A binder for this site on a putative phosphohydrolase from Bacillaceae has to satisfy two kinds of chemistry at once. The target's strands and a helical stretch offer greasy valines and aromatic rings, while nearby lysines, glutamates and asparagines need polar partners or access to water.

The target sequence: MERVDVVYSFAEENNILMVKNKKNQSWTLPGGKVEAGESLTEAAAREMKEETGYGIQPLDILAVNEAVISSEHVYFIVFRARITDRPDAITFDENIVEAKWVPLHEADRLLSVFHPNGIMHWLNREGAEYHHEGKK

The starting design, a 76-residue minibinder: GKKESIKRAKKILKEFLDAMKKAKDSADKFAVIEEFVERAKKADLTDEHREAVLNFLNYKAFQNYYNYMREKDKDQ

Folding the sequences together gives this model.
């Protein structure tokens, strides 16, 4: 069974940076599939830059969801992210309608389909350590 | 009791699946999922049955997102 990793970034500065997807009109954290040759954090940073123009440093892991979808083993991984570079103007991937800083309680509601236990506790506790050990 | 809770959980899931069949696209499917997550949180269910319902709804959210993202995924 093929493995696919999907990474998201939780960037919080009073509000939560989110993107609205064009075709399904959904609000999600910035993120996408990990490409061949990328680490999880390289993919998270690349997707954030593409979808919002922001640069980030991914940090601890806040959540992992595991599922088998269409005969693929999929891991959905949320990283806490620190903003390291801000665009002069927000630039969008062609599949993103909007990127904005969403109020915390609204972000919690929008993300409830993915995280029914809520996201508020991510603000008050450390996640799991992430280390990229490289190739062996 | 537990028998009544499982009946309510099964009814919620049945109605959810019926609503998902009627959903026209990925956006409609997310709206259905969001509605039923709220309904499951408020329903008179045991913790075990609520968790099972929410886990199923959660899976459908990730499935809906993943299938959409596969189609829109782009070389960077």
């Amino acid at each position: 069974m093929e493995r696919v990793d999907v990474v998201y970034s939780f960037a919080e500065e009073n509000n939560i940076l989110m993107v609205k997807n064009k075709k399904n009109q959904s609000w999600t954290l910035p993120g996408g599939k990990v490409e061949a040759g990328e680490s999880l954090t390289e993919a998270a940073a690349r997707e954030m830059k593409e979808e919002t123009g922001y640069g980030i440093q991914p940090l601890d892991i806040l959540a992992v969801n595991e599922a088998v979808i269409s005969s693929e083993h999929v891991y959905f991984i949320v990283f806490r992210a620190r903003i390291t570079d801000r665009p002069d103007a927000i630039t969008f991937d062609e599949n993103i309608v909007e990127a904005k800083w969403v109020p915390l309680h609204e972000a919690d509601r929008l993300l409830s389909v993915f995280h029914p236990n809520g996201i508020m506790h991510w603000l008050n506790r450390e996640g799991a350590e992430y280390h990229h050990e490289g190739k062996k | 009791g537990k028998k009544e809770s499982i009946k309510r959980a099964k009814k919620i899931l049945k109605e959810f699946l019926d609503a998902m069949k009627k959903a026209k696209d990925s956006a409609d499917k997310f709206a259905v999922i969001e509605e039923f997550v709220e309904r499951a949180k408020k329903a008179d269910l045991t913790d075990e049955h609520r968790e099972a319902v929410l886990n199923f709804l959660n899976y459908k959210a990730f499935q809906n997102y993943y299938n959409y993202m596969r189609e829109k995924d782009k070389d960077q």

Each step alters the working design, meaning the best binder so far, and is compared with it. Every gain, loss and tie here, like every structure, is computed rather than measured.

Is it fair to say that Y59V outperforms the starting design? Tyr59, in the binder's third helix, rests against target Ala67 and Ile69 and hydrogen-bonds to the backbone of Val68.

Result: No, it is predicted to underperform, so Tyr59 stays. Valine makes no lasting contact, probably because it is too short to reach this strand and has no hydroxyl to offer.

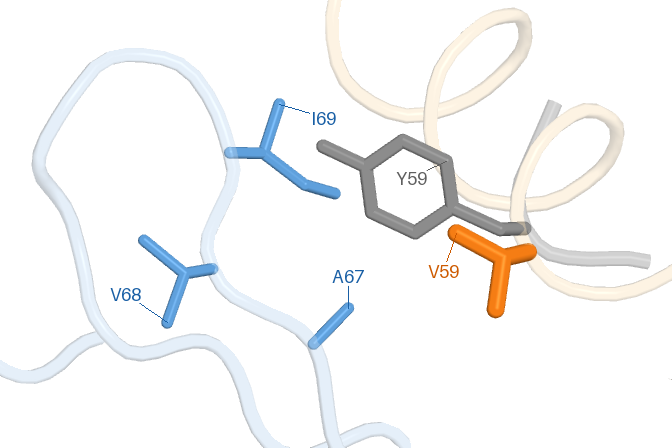
Y59V beside target Ala67, Val68 and Ile69, with the old side chain gray, the new one orange and target residues blue. Only one of the repeated predictions is pictured each time, with dashes for its possible hydrogen bonds; some don't hold up in repeat predictions, and the text doesn't count them.

How would N58I change the binder's engagement with the target? Asn58, also in helix 3, hydrogen-bonds to the target backbone at Val113 and Phe114.

Result: Predicted engagement is about the same, and Asn58 remains. Isoleucine leans on target Pro116 instead, a nonpolar contact that may offset the lost hydrogen bonds.

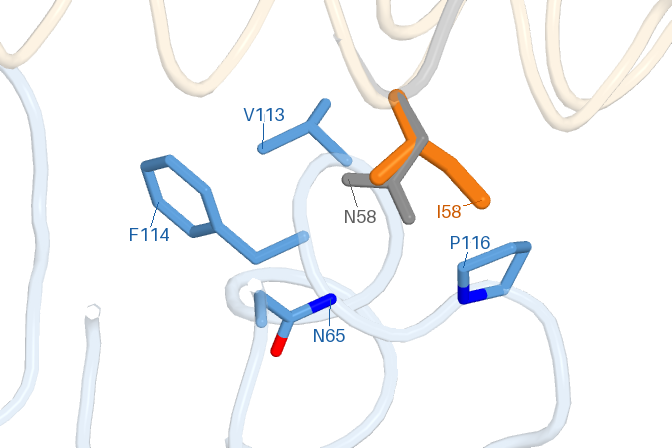
N58I with target Val113, Phe114 and Pro116.

Should Y65G, Y66F and D73N go forward together? Along helix 3, Tyr65 touches target Tyr8, Thr28 and Phe114, and binder Asp73 forms a salt bridge with target Lys33. Binder Tyr66 lies against target Val4, Ile69, Glu72, Val74 and Phe76, hydrogen-bonding to the glutamate.

Result: No, they are predicted to undermine binding. Gly65 loses contact, Phe66 keeps its packing and adds target Val6 but lacks the hydrogen bond, and Asn73 only grazes target Lys33. Any of these losses could be responsible.

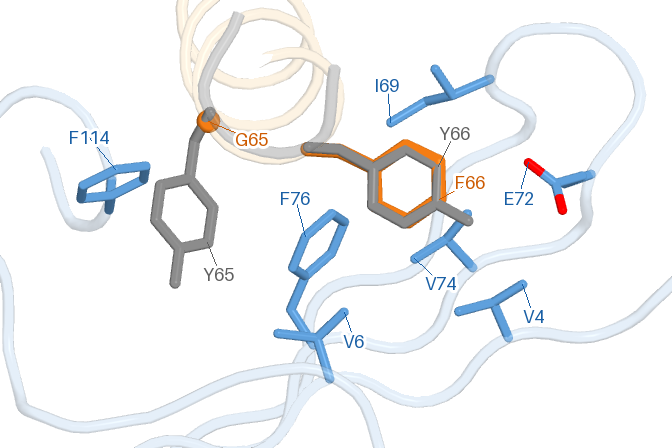
Y66F and Y65G with target Val4, Val6, Glu72, Phe76 and Phe114.

Which better describes the prediction for F62W, a stronger binder than the working design or a weaker one? Phe62, in helix 3, sits against target Asn65, Phe76 and Phe114.

Result: Neither; modelled binding is equivalent, and Phe62 stays. Tryptophan keeps those partners, adds target Tyr8 and His115, and hydrogen-bonds to the Phe114 backbone. Meanwhile, binder Lys41 loses its hydrogen bond to the backbone of target Pro116. There seems to be room for a larger ring, but no net reward.

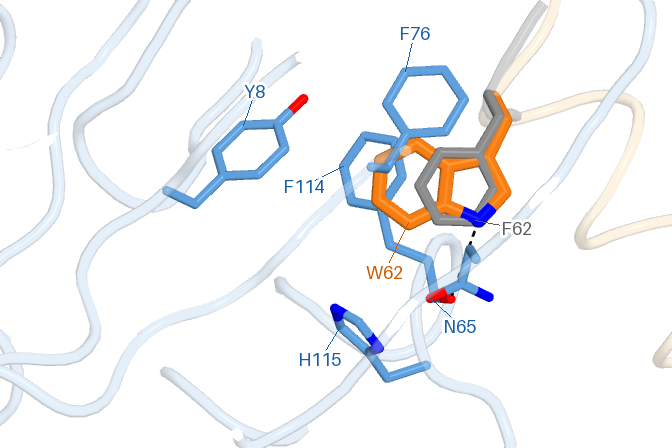
F62W with target Tyr8, Phe76, Phe114 and His115.

Would F30Y with Q76K make predicted binding weaker or stronger? Phe30, in helix 2, touches target Asn24, Ser26, Val113 and Phe114, while Gln76 at the binder's tail has no regular partner.

Result: Probably neither; the predictions are roughly equal, and the pair is set aside. Tyr30 retains only target Ser26 and Phe114, and Lys76 stays unengaged, suggesting that some of the ring's contacts are dispensable.

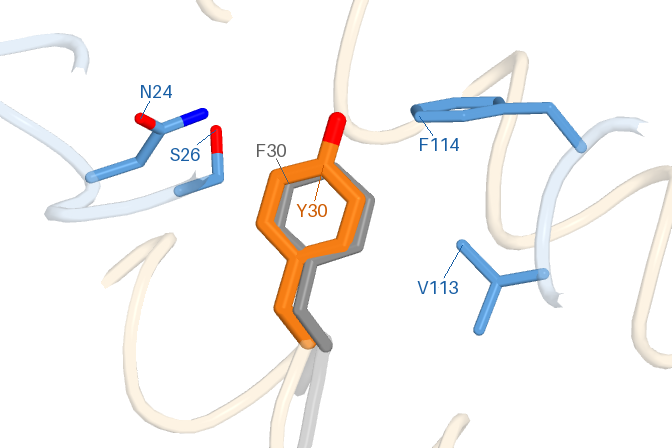
F30Y with target Asn24, Ser26, Val113 and Phe114.

Is it fair to say that Y66V with M69H outperforms the working design? Tyr66 covers the target patch around Ile69, Val74 and Phe76 and bonds to Glu72. Binder Met69, a turn along helix 3, has no consistent contact.

Result: No, it is predicted to do far worse and is dropped. The binder cannot be reliably placed, so there are no new contacts to read. Losing the large ring is a plausible cause, though the histidine could contribute.

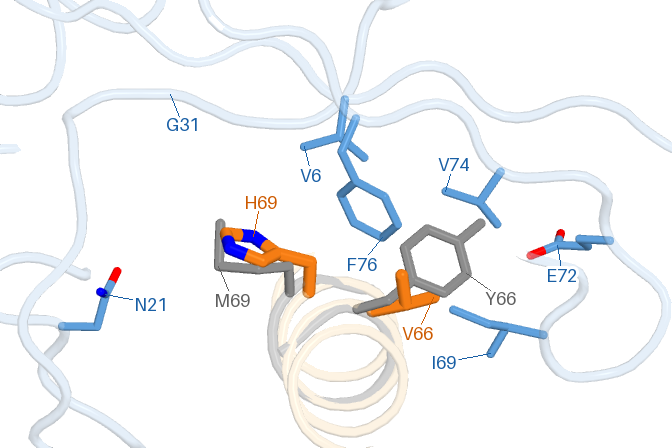
Y66V and M69H with target Val6, Ile69, Glu72, Val74 and Phe76.

How would A27T affect engagement? Ala27, in helix 2, touches Asn24 in a target loop.

Result: Computed engagement is essentially unchanged, so alanine stays. Threonine hydrogen-bonds to the backbone of target Asn24, which may merely replace a bond to water.

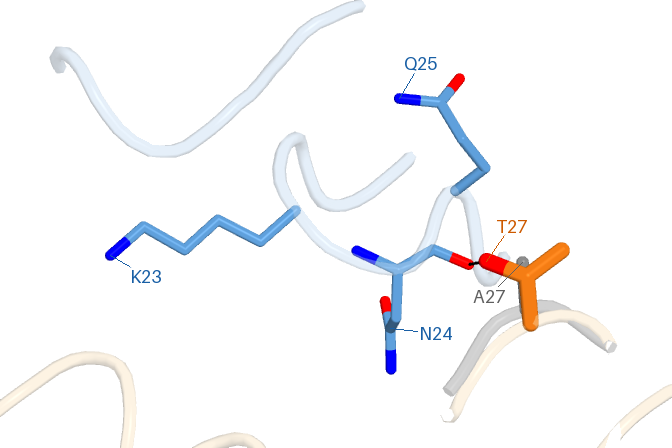
A27T with target Lys23, Asn24 and Gln25.

Should N58W, F62M and Y65S be carried forward? All three binder residues meet target Phe114, Asn58 through a hydrogen bond to its backbone and Phe62 and Tyr65 through packing.

Result: No, the set is expected to weaken binding. Trp58 covers target Val113, Phe114 and Pro116 and bonds to the Ser112 backbone, but Met62 loses target Asn65 and Ser65 hardly reaches the surface. Elsewhere, binder Met69 gains target Tyr8, while binder Tyr59 loses target Ile69 and the Lys41 bond disappears. Thinner packing along helix 3 may outweigh the additions.

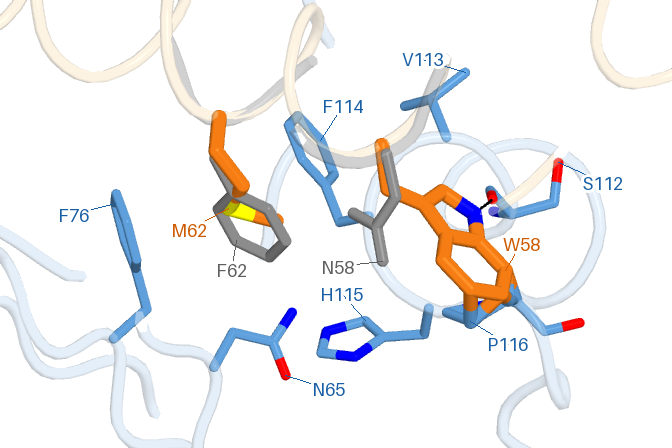
N58W and F62M with target Asn65, Ser112, Phe114 and Pro116.

Is N58F predicted to be a stronger binder or a weaker one? This step again replaces the amide that bonds to the backbone of target Val113 and Phe114.

Result: A weaker one, by prediction, and it is not kept. Phe58 rests on target Val113 and Pro116, and binder Lys41 loses its backbone bond. Since isoleucine is tolerated, the ring's bulk or shape is a likelier problem than the missing amide alone.

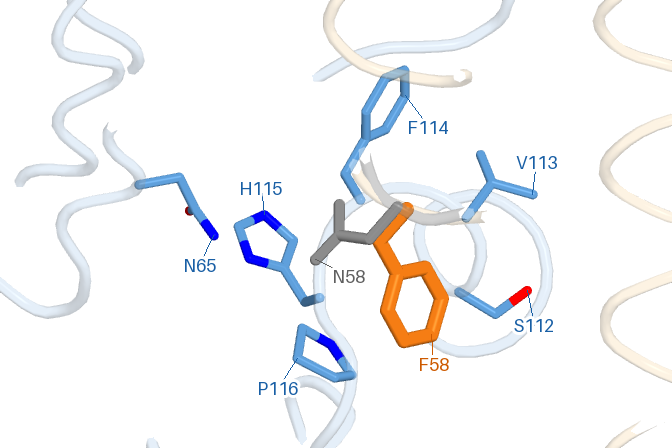
N58F with target Val113, Phe114, His115 and Pro116.

Would I33W, Y66W and K72Y together be expected to weaken binding or strengthen it? Ile33 in helix 2 touches target Val113. In helix 3, Tyr66 occupies the patch around target Val74, and Lys72 meets target Asn95.

Result: Predicted binding is much weaker, and the set is discarded. No dependable arrangement of the complex emerges. Crowding by the tryptophans is conceivable, but no single change can be blamed.

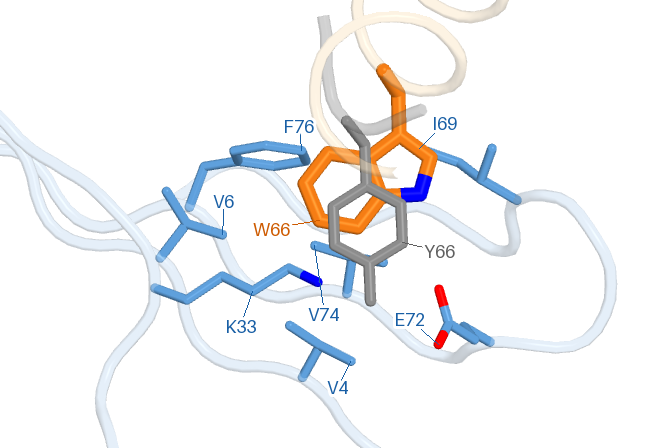
Y66W with target Val4, Ile69, Glu72, Val74 and Phe76.

Is it fair to say that Y68N outperforms the working design? Tyr68, in helix 3, lies against target Asn21, Lys23 and Asn24.

Result: Yes, it is predicted to bind better and becomes the working design. Asn68 keeps target Lys23 and Asn24, and binder Asn67 gains a hydrogen bond to target Ser70, while binder Ser26 and Lys41 lose their hydrogen bonds. The binder may settle differently, but these contacts do not clearly explain the gain.

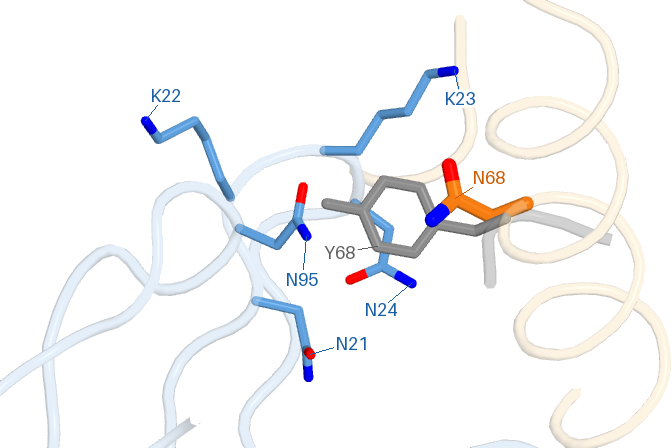
Y68N with target Asn21, Lys23, Asn24 and Asn95.

How would F30L with Y65W alter engagement? Phe30 now touches target Asn24, Ser26 and Phe114, and binder Tyr65 meets target Tyr8, Thr28 and Phe114.

Result: The pair weakens modelled engagement and is left behind. Leu30 keeps only target Ser26, while Trp65 contacts target Val6, Tyr8, Phe76 and Phe114. Binder Glu34 picks up target Val113, but binder Asn67 loses its new bond. Either reduced coverage by leucine or the bulk of tryptophan could be the cost.

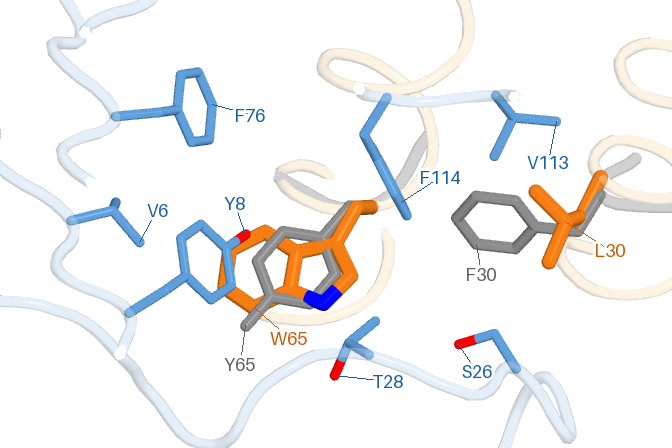
Y65W and F30L with target Tyr8, Ser26, Thr28 and Phe114.

Should D73E join the working design? Asp73, in helix 3, pairs with the positive charge of target Lys33.

Result: It is optional, since predicted binding seems unaffected, and Asp73 stays. Glutamate makes the same salt bridge, suggesting that either length of acid will serve.

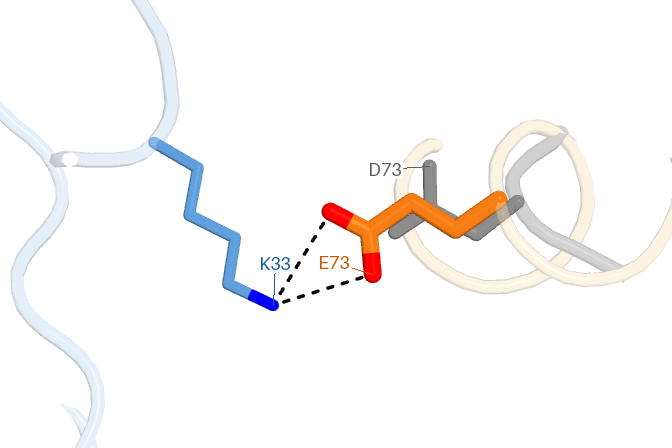
D73E with target Lys33.

Is N58K with M69Y expected to be a stronger binder or a weaker one? Asn58 bonds to the backbone of target Val113 and Phe114 and now touches Pro116. Binder Met69 currently reaches target Val6 and Lys33.

Result: A stronger binder in the predictions, so both changes are kept. Lys58 lies along target Phe114 and Pro116, Tyr69 meets target Gly32 and Lys33, and binder Lys41 regains its backbone bond. Lysine's flexible hydrocarbon stem and tyrosine's flat face may each improve packing, but their effects cannot be separated.

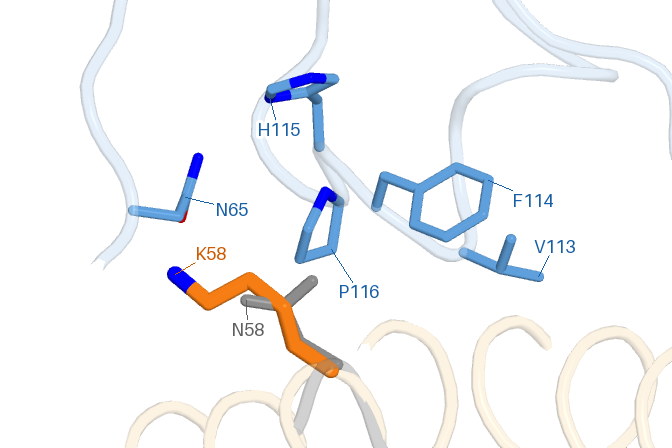
N58K with target Val113, Phe114 and Pro116.

Would predicted binding with Q63E be weaker than that of the working design, or stronger? Gln63, in helix 3, rests on target Ile69.

Result: Probably neither; computed binding is roughly equal, and Gln63 remains. The similarly shaped glutamate keeps that contact, so charge appears to matter little here.

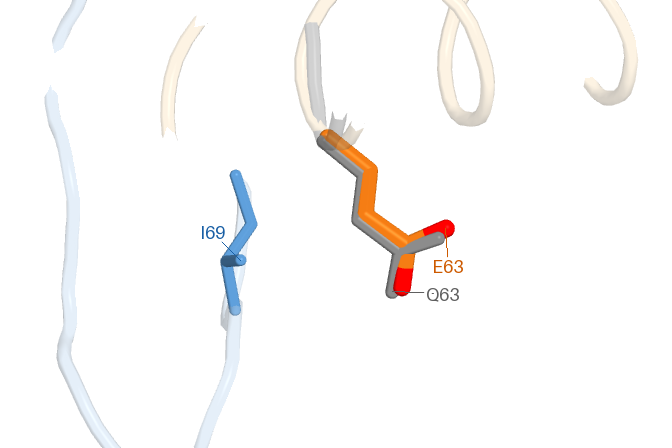
Q63E with target Ile69.

Is it fair to say that Y65Q with K72R outperforms the working design? Tyr65 now touches target Tyr8, Thr28, Phe76 and Phe114, and binder Lys72 leans on target Lys23.

Result: No, predicted performance is on par, and neither is adopted. Gln65 keeps target Phe114 and hydrogen-bonds to Asn24, while Arg72 bonds to target Asn21 and touches Asn95. Binder Tyr69 also reaches target Val6 and bonds to Tyr8. New polar contacts may compensate for lost ring packing.

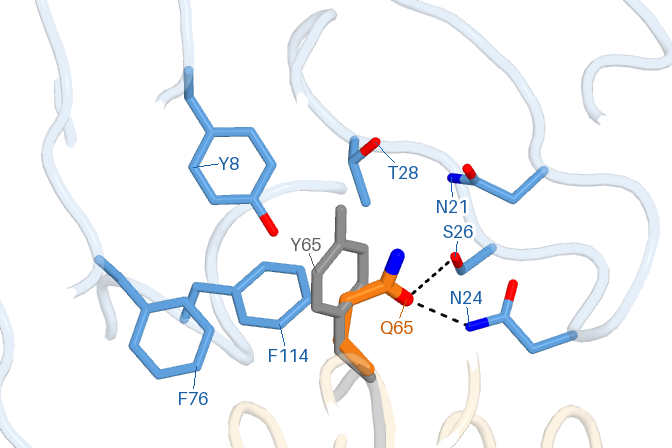
Y65Q with target Tyr8, Asn24, Thr28 and Phe114.

How would S26L, Y65M and N68Y change engagement? Binder Ser26, in helix 2, touches target Asn24. Tyr65 sits among target Tyr8, Thr28, Phe76 and Phe114, and binder Asn68 now only brushes target Lys23 and Asn24.

Result: They strengthen predicted engagement, and all are carried forward. Leu26 stays against target Asn24, and Met65 keeps target Thr28 and Phe114. The restored Tyr68 contacts target Asn21, Lys23 and Asn24, now with hydrogen bonds to Asn21 and the Asn95 backbone. In helix 2, Val37 takes over target Val113 from Phe30 and Ile33, Ala27 replaces Phe30 against target Asn24, and Lys41 bonds to target Ser112. Because removing Tyr68 helps earlier, its value may depend on its neighbors, though this step isolates none of the changes.

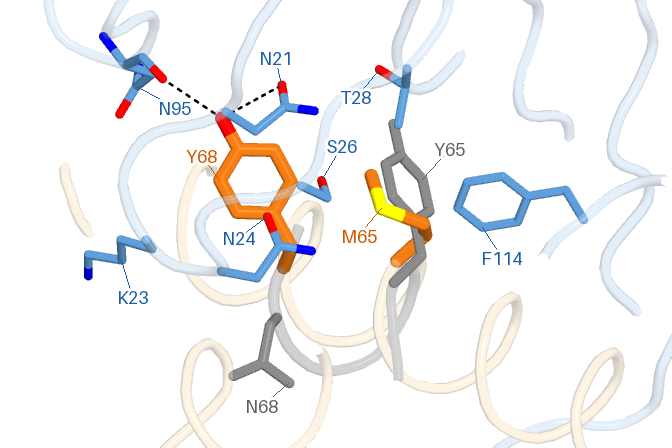
Y65M and N68Y with target Asn21, Thr28, Asn95 and Phe114.

Should L54Y, F62R and R70K go forward? In helix 3, Leu54 touches target Pro116, Phe62 meets target Asn65, Phe76 and Phe114, and binder Arg70 hydrogen-bonds to target Ser70.

Result: They are optional, with modelled binding little changed, and are not kept. Tyr54 adds target Asn117, and Arg62 retains the ring's partners, perhaps through its long stem. Lys70 forms a salt bridge with target Glu72 but sits near the like charge of target Lys33. Helix 2 gains packing against target Val113, while binder Lys41 loses its bond and Tyr66 loses target Val4. The gains and losses may cancel.

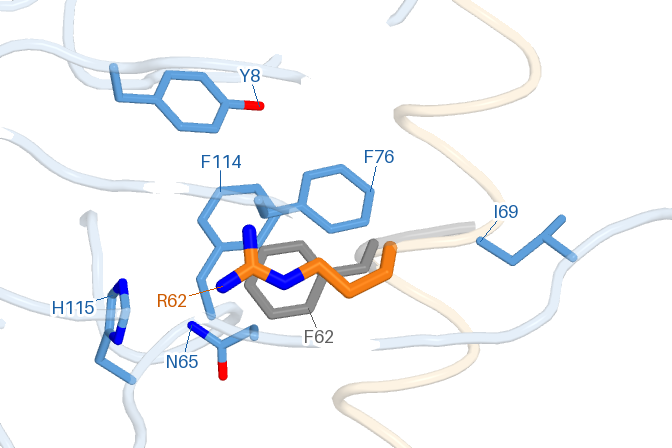
F62R with target Asn65, Phe76 and Phe114.

The best design overall carries S26L, N58K, Y65M and M69Y, with position 68 back at its original tyrosine. It is predicted to bind far better than the start, and its interface is modelled with confidence.

Its sequence: GKKESIKRAKKILKEFLDAMKKAKDLADKFAVIEEFVERAKKADLTDEHREAVLNFLKYKAFQNMYNYYREKDKDQ

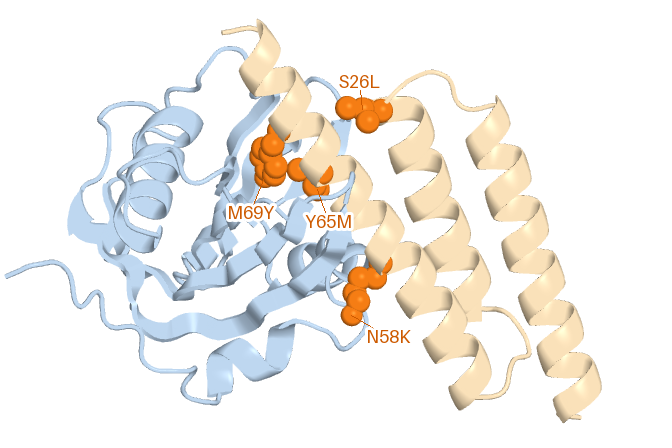
The whole final complex, with the target pale blue, the binder pale orange and side chains that differ from the start as orange spheres.

For this target, the predictions favor a helix that lays large side chains across the nonpolar surface and offers polar tips to nearby partners. Binder Tyr59 is the clearest case, covering target Ala67 and Ile69 while bonding to the backbone between them. Binder Tyr66 plays a similar role around target Val74 and Glu72. Every variant replacing it fares worse, although each also carries other changes.

Around target Phe114 and Pro116, the favored binder has Phe30, Phe62 and the long, flexible Lys58 and Met65. Position 62 also accepts tryptophan or, alongside other changes, arginine. Farther along, binder Tyr68 and Tyr69 combine packing with hydrogen bonds, though the benefit of Tyr68 seems to depend on context. Complementary charges complete the modelled interface: binder Asp73 pairs with target Lys33, binder Lys72 with target Glu47 and Glu51, and binder Glu71 and Asp75 with target Lys23.

On the binder, the predictions argue against shrinking Tyr59 to valine or placing phenylalanine at 58. Less firmly, because the changes come in groups, they discourage replacing Tyr66 or putting glycine, serine or tryptophan at 65, where a side chain that reaches the target without great bulk appears to suit best.